The patch of target that this binder covers is made largely of the two chain ends of a small protein, lying side by side. Two tryptophans give it broad aromatic surface, and a phenylalanine at the very end of the chain adds more. Around them run polar loops with exposed backbone and an acidic side chain. The target is profilin, a small actin-binding protein, here from a flowering plant, and the binder is a nanobody, a single antibody domain that makes contact mainly through three loops, CDR1, CDR2 and CDR3.

Every statement about structure or binding in these notes comes from computation; nothing was measured at the bench.

Target, profilin: MSWQTYVDEHLLCDIDGQRLTAAAILGHDGAVWAQSDAFPQVKPEEISAIMNDFSEPGSLAPTGLPRRYKIHGYPSFSFKPSPGLTHITGPGGVTIKKTNLSIIIGIYDEPMTPGQCNMVVERLGDYLVEQGF

Starting binder, nanobody: QVQLVESGGGLVQAGGSLRLSCAASGLKGRIPFTGWFRQAPGKEREFVAAIYSTGDPTYADSVKGRFTISRDNSKNTQYLQMNSLKPEDTAVYYCAALTPSRNQPHVATLYWGQGTQVTVSS

Modelled complex:
């Protein structure tokens, strides 16, 4: 089974004329299981920060994700109530969903809405959780 | 070519213990993830336990506290120690590994073993 099919066909799919701009599925250790061509490189310390926010919610909110919002610029920041995570930033954002074995990341720009991004990422995440991933 | 071979299954009384082994061959580079899934008759395959290359384990809630996954770095082998076994643990146990594809090294492929039967009698 190839994880690239989940990215190409289930994350980068058309939703009411909109698509994610980039997407990836990573292991909890940051290893890339699959990613889109334009997916930004995520540093190991950024993966650790994401995983820590899932354990201690809110730890990312003051700083945002470093790749897109280099520390101390006008940050977008993340918050999550539970297993899903949604980022709201200037014209776009990112949703990060943790599963048993992976992290699913979807990145979007306007005119895609945060709700559309959440739907795509959460839908795949729920399916993978049901399969034990 | 990658092969995963499970061993250590068998018949055991409730409350007993078994240790499953998964030996891997044909792997290239560092393996990001290895783990165990199980399938009982008439049910879908379910996650049991996994261990990442960092050594961090993850367990399904139904086995937490009873099962322990470990890895022998020198032998490309992982183990599942199953204690306090219950009849509902009866299933075929499959070893799994996620590793970069030989032809597309930026794409990870999930490999499965043939399975080993575990039967827990009451």

Numbering is sequential along each chain as shown, not an antibody numbering scheme.

On the target, the residues to remember are W3 near the start of the chain, H28 and D29 in a loop, W33 on a strand, N100 and L101 in another loop, and F133 at the end. In the starting model, the binder's CDR1 places P32 against A31 and F33 against L101. In CDR2, Y52 lies on H28 and D29, and its side chain hydrogen-bonds to the backbone of L101. In CDR3, L98 sits between W3 and W33, A108 pairs backbone to backbone with W33, and L110 covers F133. Framework residues F37, F47 and W112 fill in around L101, G132 and F133.

Each mutant below is compared with the parent, the best design so far.

## Mutant 1: T54S

Under T54S, the predicted affinity of this binder does not move, to within the resolution of the ranking. The parent stays as it was. T54 is in CDR2, where it only grazes the target's D29, and S54 does much the same. Serine keeps the hydroxyl and loses a methyl group, a small change at a light contact. The model also drops the backbone pairing between A108 and W33, far from the edit, with no visible cost in the ranking.

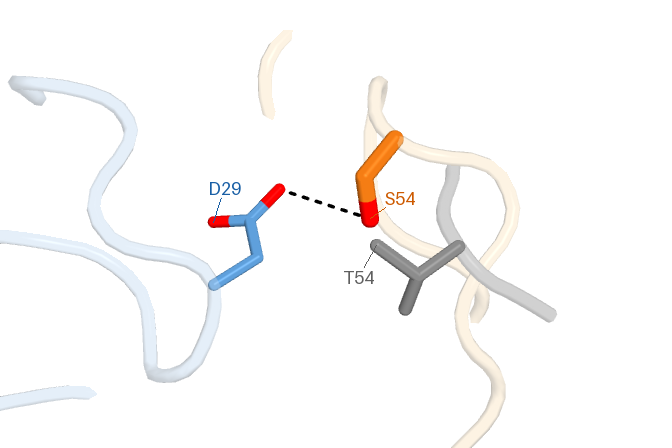
Close-up of T54S beside the target's D29, with the old side chain in gray, the new one in orange and the target residue in blue. These views use one predicted model apiece and draw its polar contacts as dashes; the discussion ignores those that don't recur across predictions.

## Mutant 2: T54G

Given T54G, the model would expect binding that is diminished, and the parent is kept. The same CDR2 position now loses its whole side chain. The parent's T54 had a slight contact with D29; for G54 the model gives no pose firm enough to read contacts from. A likely reason is that glycine, having no side chain, leaves nothing to meet D29 and also makes the loop more flexible. Set beside T54S, this suggests that a small hydroxyl side chain is enough here, but an empty position is not.

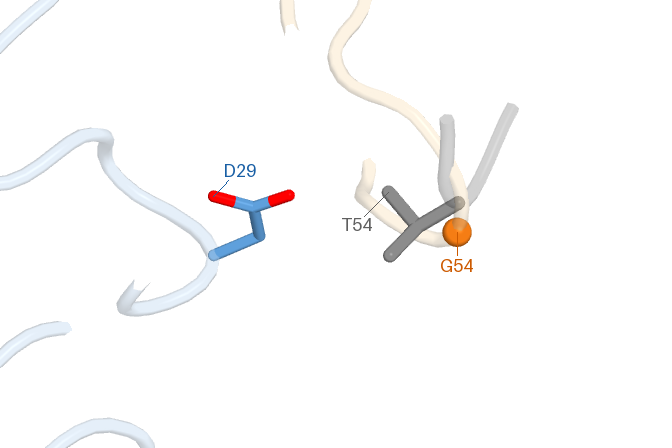
Close-up of T54G beside the target's D29.

## Mutant 3: A50G, Y52D, L98Q and A108T

Change: A50G and Y52D in CDR2, L98Q and A108T in CDR3. Predicted effect on the binder's hold on the target: looser. The parent is retained. In the parent, A50 touches L101 lightly, Y52 covers H28 and D29 while bonding to the backbone of L101, L98 lies on W3 and W33, and A108 pairs with W33. The mutant has no reliable modelled pose, so its new contacts are unknown. One plausible factor is that Y52D swaps an aromatic ring for a negative charge near the target's own negative D29. With four edits made together, the loss can't be assigned to any one of them.

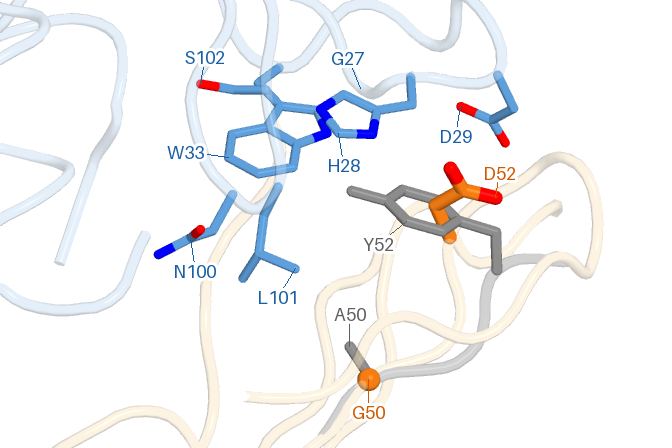
Close-up of Y52D and A50G, laid onto the earlier design's pose, near the target's H28, D29, N100 and L101.

## Mutant 4: T109A

The binder with T109A is predicted to underperform the running best, which remains the parent. T109 is in CDR3, and in the parent it makes only a glancing contact with the target's M1. Alanine is smaller and has no hydroxyl, so it offers less to that neighbor. The contact was slight to begin with, though, and the mutant has no dependable pose, so the contacts don't really explain the drop.

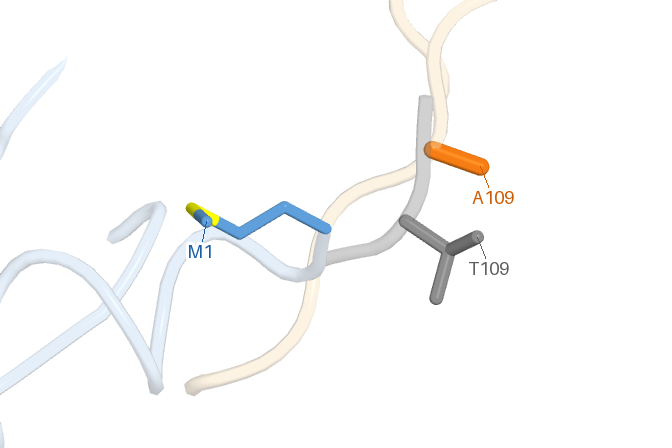
Close-up of T109A beside the target's M1.

## Mutant 5: P32L

Once P32L is made, the binder is predicted to grip the target much more tightly than the running best does. This is a large gain from a single edit, and P32L becomes part of the new parent. In CDR1, P32 rested on the target's A31, a small partner. L32 lies on W33 instead, and F47 in the framework gains a contact with N100. The probable reason is that leucine's longer, flexible greasy side chain finds in tryptophan a much larger nonpolar surface than proline had on alanine.

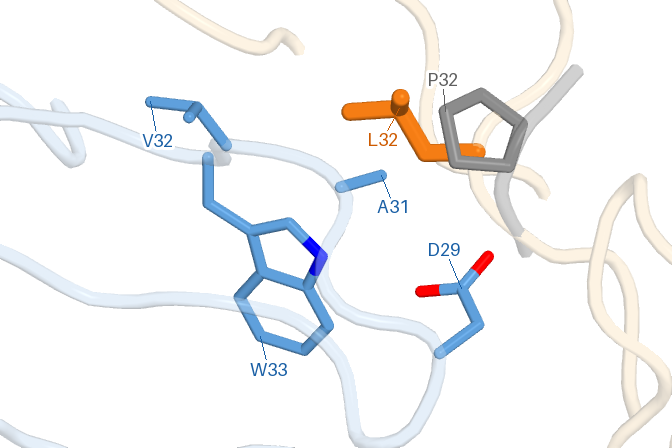
Close-up of P32L near the target's D29, A31, V32 and W33.

## Mutant 6: Y52F, S53L, T58D and L110Q

Note on Y52F, S53L, T58D and L110Q: together they leave the predicted affinity for the target about as it is. The parent, now carrying L32, is unchanged. In CDR2, F52 still covers H28, D29 and L101 but has lost the hydroxyl that bonded to the backbone of L101. The backbone of L53 bonds to D29, and D58 keeps light contacts with H28 and N100. In CDR3, L110 rested on F133; Q110 still does, and it adds hydrogen bonds to W3 and to the backbone of M1. Gains and losses may be offsetting each other, but the combined result can't show which matter.

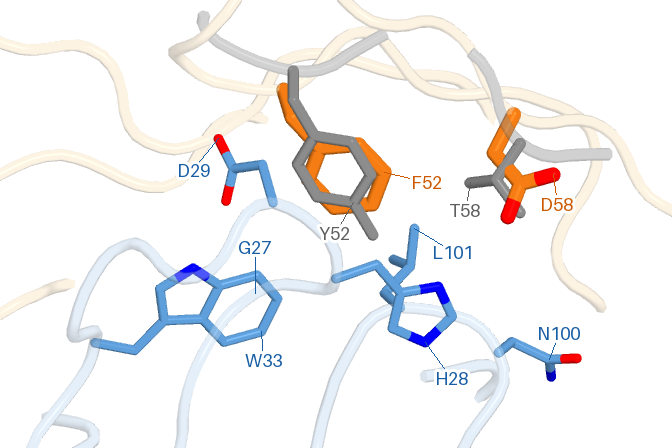
Close-up of Y52F and T58D near the target's G27, H28, D29, N100 and L101.

## Mutant 7: L32N, T54S, L98V and L110V

Under L32N, T54S, L98V and L110V, the predicted affinity of this binder moves downward, and the parent holds its place. N32 still touches W33 and gains a hydrogen bond to W3. S54 bonds to D29. V98 keeps W3 but no longer reaches W33, where L98 had covered both, and V110 stays on F133. Two new hydrogen bonds therefore don't rescue the design. The likely cost is nonpolar contact, since asparagine is polar and valine is shorter than leucine, though the edits can't be separated.

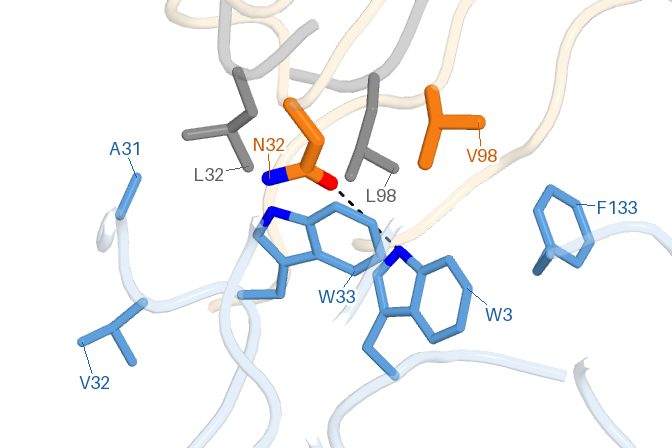
Close-up of L32N and L98V near the target's W3, A31, V32, W33 and F133.

## Mutant 8: F33L, T54S, T58N and N103E

Given F33L, T54S, T58N and N103E, the model would expect binding that is essentially unaltered, and the parent carries on. F33 in CDR1 lies on W33 and L101; L33 keeps only L101, and its neighbor L32 also loses W33. Against that, N58 in CDR2 bonds through its side chain to the backbone of N100 and settles on L101, while W112 picks up F133. S54 still only grazes D29, and position 103 has no steady target contact before or after. The new contacts may make up for the lost ones.

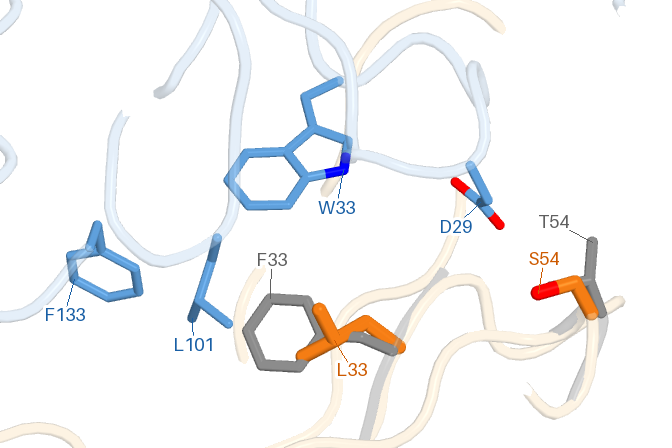
Close-up of F33L and T54S near the target's D29, W33, L101 and F133.

## Mutant 9: F33Y and H106N

Change: F33Y in CDR1 and H106N in CDR3. Predicted effect on the binder's hold on the target: far looser. The parent is kept. F33 lies on W33 and L101, both largely nonpolar, while H106 lightly touches Q4, W33, A34 and Q35. The mutant has no trustworthy pose, so neither new side chain can be followed. Tyrosine adds a polar hydroxyl to the phenylalanine ring, which may suit that greasy setting poorly, but H106N could equally be responsible.

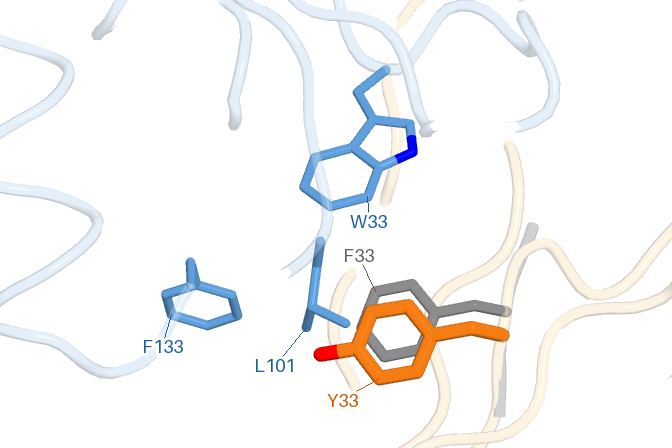
Close-up of F33Y near the target's W33, L101 and F133.

## Mutant 10: A50Y, Y52N, T58L and L110I

The binder with A50Y, Y52N, T58L and L110I is predicted to match the running best, more or less, and the parent stays. N52 keeps only D29 of the several residues Y52 covered, and the bond to the backbone of L101 goes. Y50, next door in CDR2, now lies on L101, which may partly compensate. L58 still brushes H28 and N100, and I110 stays on F133. Elsewhere, R45 bonds to the backbone of Q131, but E44 comes near the target's E130, a pairing of like charges.

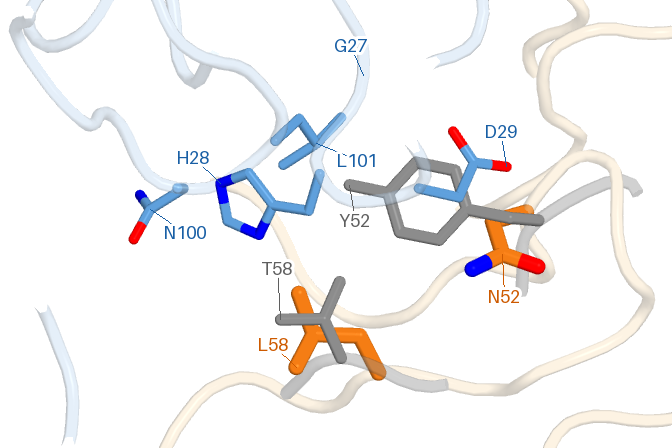
Close-up of Y52N and T58L near the target's G27, H28, D29, N100 and L101.

## Mutant 11: T58H

Once T58H is made, the binder is predicted to grip the target more loosely than the running best does. The parent is not replaced. T58, at the edge of CDR2, lightly touches H28, N100 and L101. H58 presses on H28 alone, and W112 gains F133. So the listed contacts look no poorer, and they don't explain the loss. At most, the bulkier ring seems to give up threonine's light reach across three residues for a single neighbor.

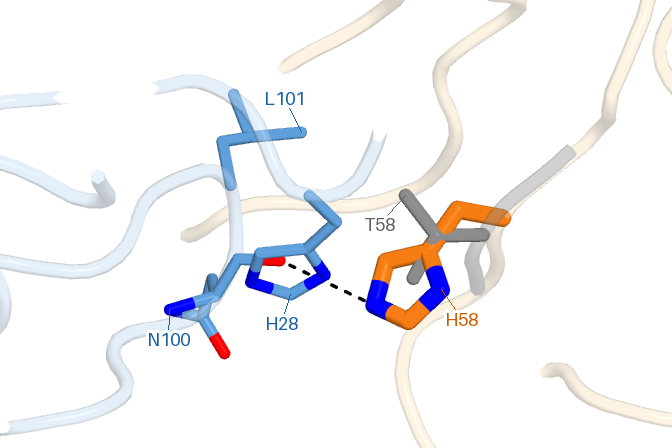
Close-up of T58H near the target's H28, N100 and L101.

## Mutant 12: L32V and H106T

Note on L32V and H106T: together they greatly weaken the predicted affinity for the target, and the parent remains. L32 covers W33, and H106 has light contacts with Q4, W33, A34 and Q35. No firm pose comes out for the mutant. Valine is as nonpolar as leucine but shorter, so it may cover less of the tryptophan. H106T is made at the same time, however, and may account for some or all of the fall.

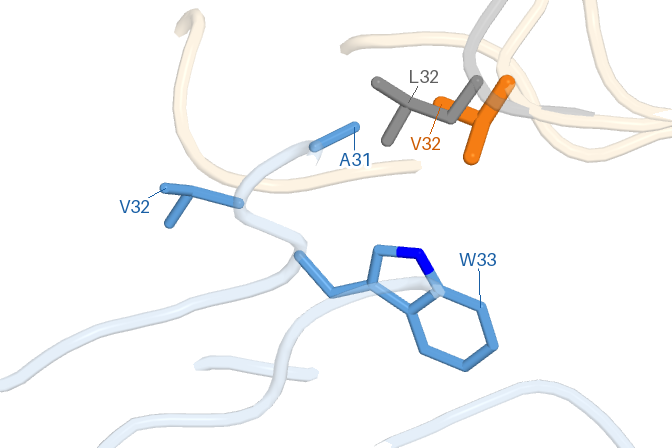
Close-up of L32V near the target's A31, V32 and W33.

## Mutant 13: Y52G and L98F

Under Y52G and L98F, the predicted affinity of this binder moves downward, and the parent is kept. G52 only grazes D29, where Y52 covered G27, H28, D29 and L101 and bonded to the backbone of L101. F98 still lies on both W3 and W33. S53 and T54 gain hydrogen bonds to D29, yet the design falls. The plainest reading is that the lost tyrosine surface costs more than those bonds return, though a poorer fit of the larger F98 can't be excluded.

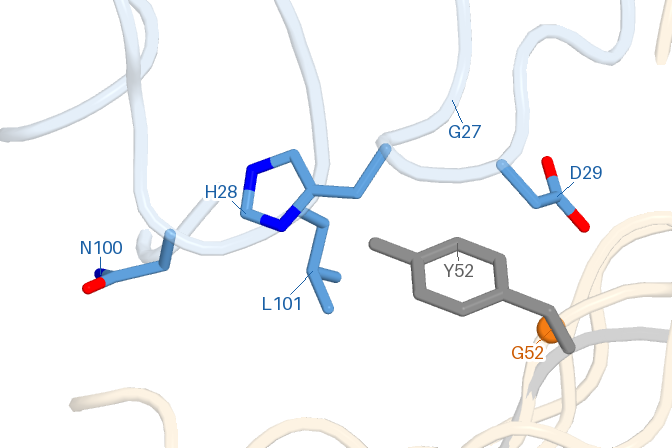
Close-up of Y52G near the target's G27, H28, D29, N100 and L101.

## Mutant 14: L32E and L110V

Given L32E and L110V, the model would expect binding that is diminished, so the parent stands. E32 touches W33 and hydrogen-bonds to it, but its negative charge also lies near the negative D29. V110 stays on F133. The whole pose shifts: P100, R102 and H106 gain contacts, while F37 loses F133. Charge repulsion at D29 is a reasonable suspect, with the shift and the second edit as confounders.

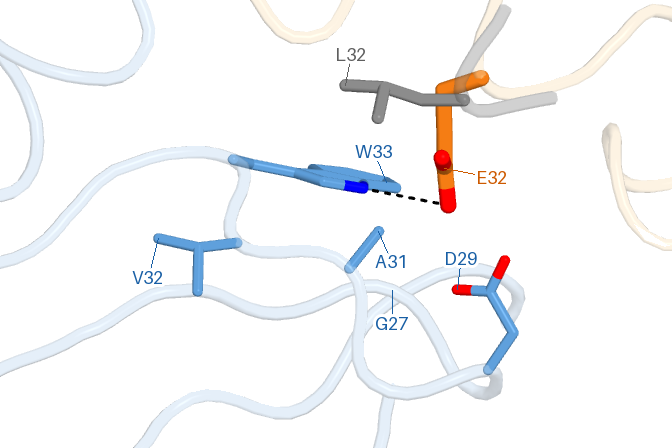
Close-up of L32E near the target's G27, D29, A31, V32 and W33.

## Mutant 15: L98D

Change: L98D, alone, in CDR3. Predicted effect on the binder's hold on the target: looser. The parent is unchanged. L98 lies across W3 and W33; D98 hydrogen-bonds to W3 and loses the rest. A small charged side chain probably can't replace the nonpolar cover that leucine gives two tryptophans.

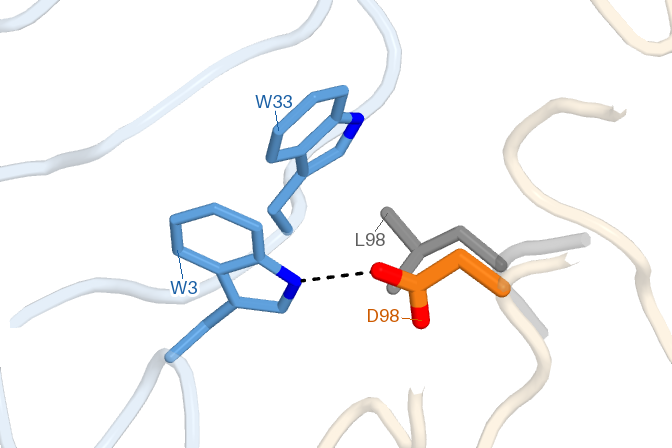
Close-up of L98D near the target's W3 and W33.

## Mutant 16: V107E and L110T

The binder with V107E and L110T is predicted to outbind the running best, and both edits pass into the new parent. In CDR3, V107 only brushed S2; E107 hydrogen-bonds to S2 and lies against Q4. T110 keeps L110's contact with F133 and adds a hydrogen bond to W3. A108 pairs with the backbone of W3, R45 bonds to the backbone of Q131, and W112 reaches F133. Polar side chains seem to suit this polar stretch of the target, but the two edits share the credit.

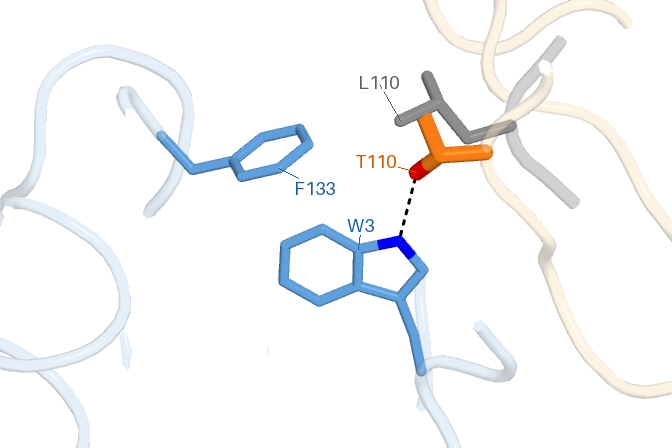
Close-up of L110T near the target's W3 and F133.

## Mutant 17: I31V, F33L, L98I and T109V

Once I31V, F33L, L98I and T109V are made, the binder is predicted to grip the target more tightly than the running best does, and all four edits are carried forward. L33 stays on W33 and L101 but leaves F133. I98 keeps W3 and W33 and adds F133. V109 rests on S2, while V31 has no steady target contact, as before. T54 now lies on D29, and A108 pairs with W33; T110 loses F133. Better nonpolar cover from I98 may help, but no single edit can be given the gain.

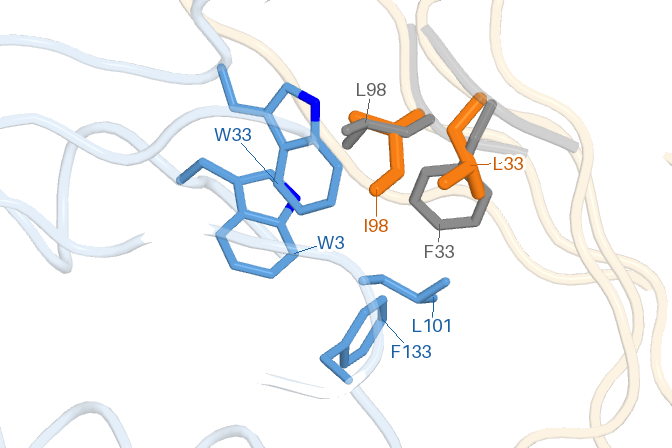
Close-up of F33L and L98I near the target's W3, W33, L101 and F133.

## The best design

The last mutant is the best overall, and it is predicted to bind far better than the starting design. It carries I31V, P32L, F33L, L98I, V107E, T109V and L110T.

Final binder: QVQLVESGGGLVQAGGSLRLSCAASGLKGRVLLTGWFRQAPGKEREFVAAIYSTGDPTYADSVKGRFTISRDNSKNTQYLQMNSLKPEDTAVYYCAAITPSRNQPHEAVTYWGQGTQVTVSS

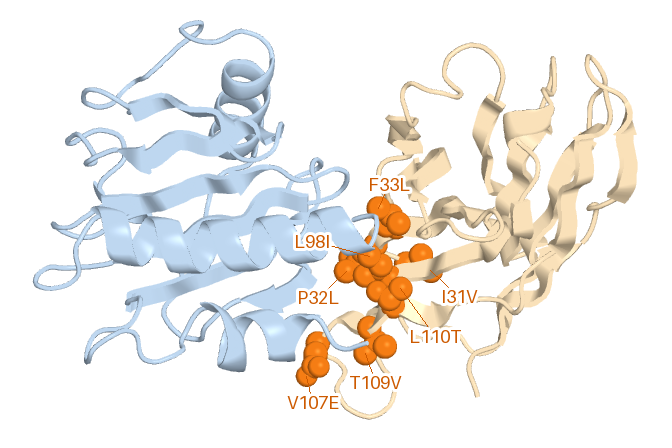
The whole final complex, with the target in pale blue, the binder in pale orange and the side chains that differ from the start as orange spheres.

## What this target wants from a binder

The predictions favor nonpolar side chains over the two tryptophans. At position 32, leucine against W33 has the clearest support, because P32L was made alone; asparagine, valine and glutamate all ranked lower, though always alongside other edits. At position 98, leucine or isoleucine across W3 and W33 is favored. Aspartate alone did worse there, and the mutants with glutamine, valine or phenylalanine also fell. At position 33, leucine is at least tolerated, while tyrosine appeared only in a mutant that failed badly.

Around H28, D29 and L101, the predictions favor keeping Y52, but without certainty: mutants with phenylalanine or asparagine held level, while those with aspartate or glycine dropped. Position 54 wants a small hydroxyl side chain rather than glycine. Position 58 accepts several residues in combination, but histidine alone did worse.

Near the start of the target chain, E107 and T110 arrived together in a better design, bonding to S2 and W3. At position 109, alanine alone was unfavorable, and valine came in with a successful group. Position 106 is best left as histidine for now, since both mutants that changed it fell sharply.

What to avoid, then, is trading cover on W3 and W33 for a lone hydrogen bond, placing negative charge near D29 at position 32, and emptying CDR2 positions with glycine.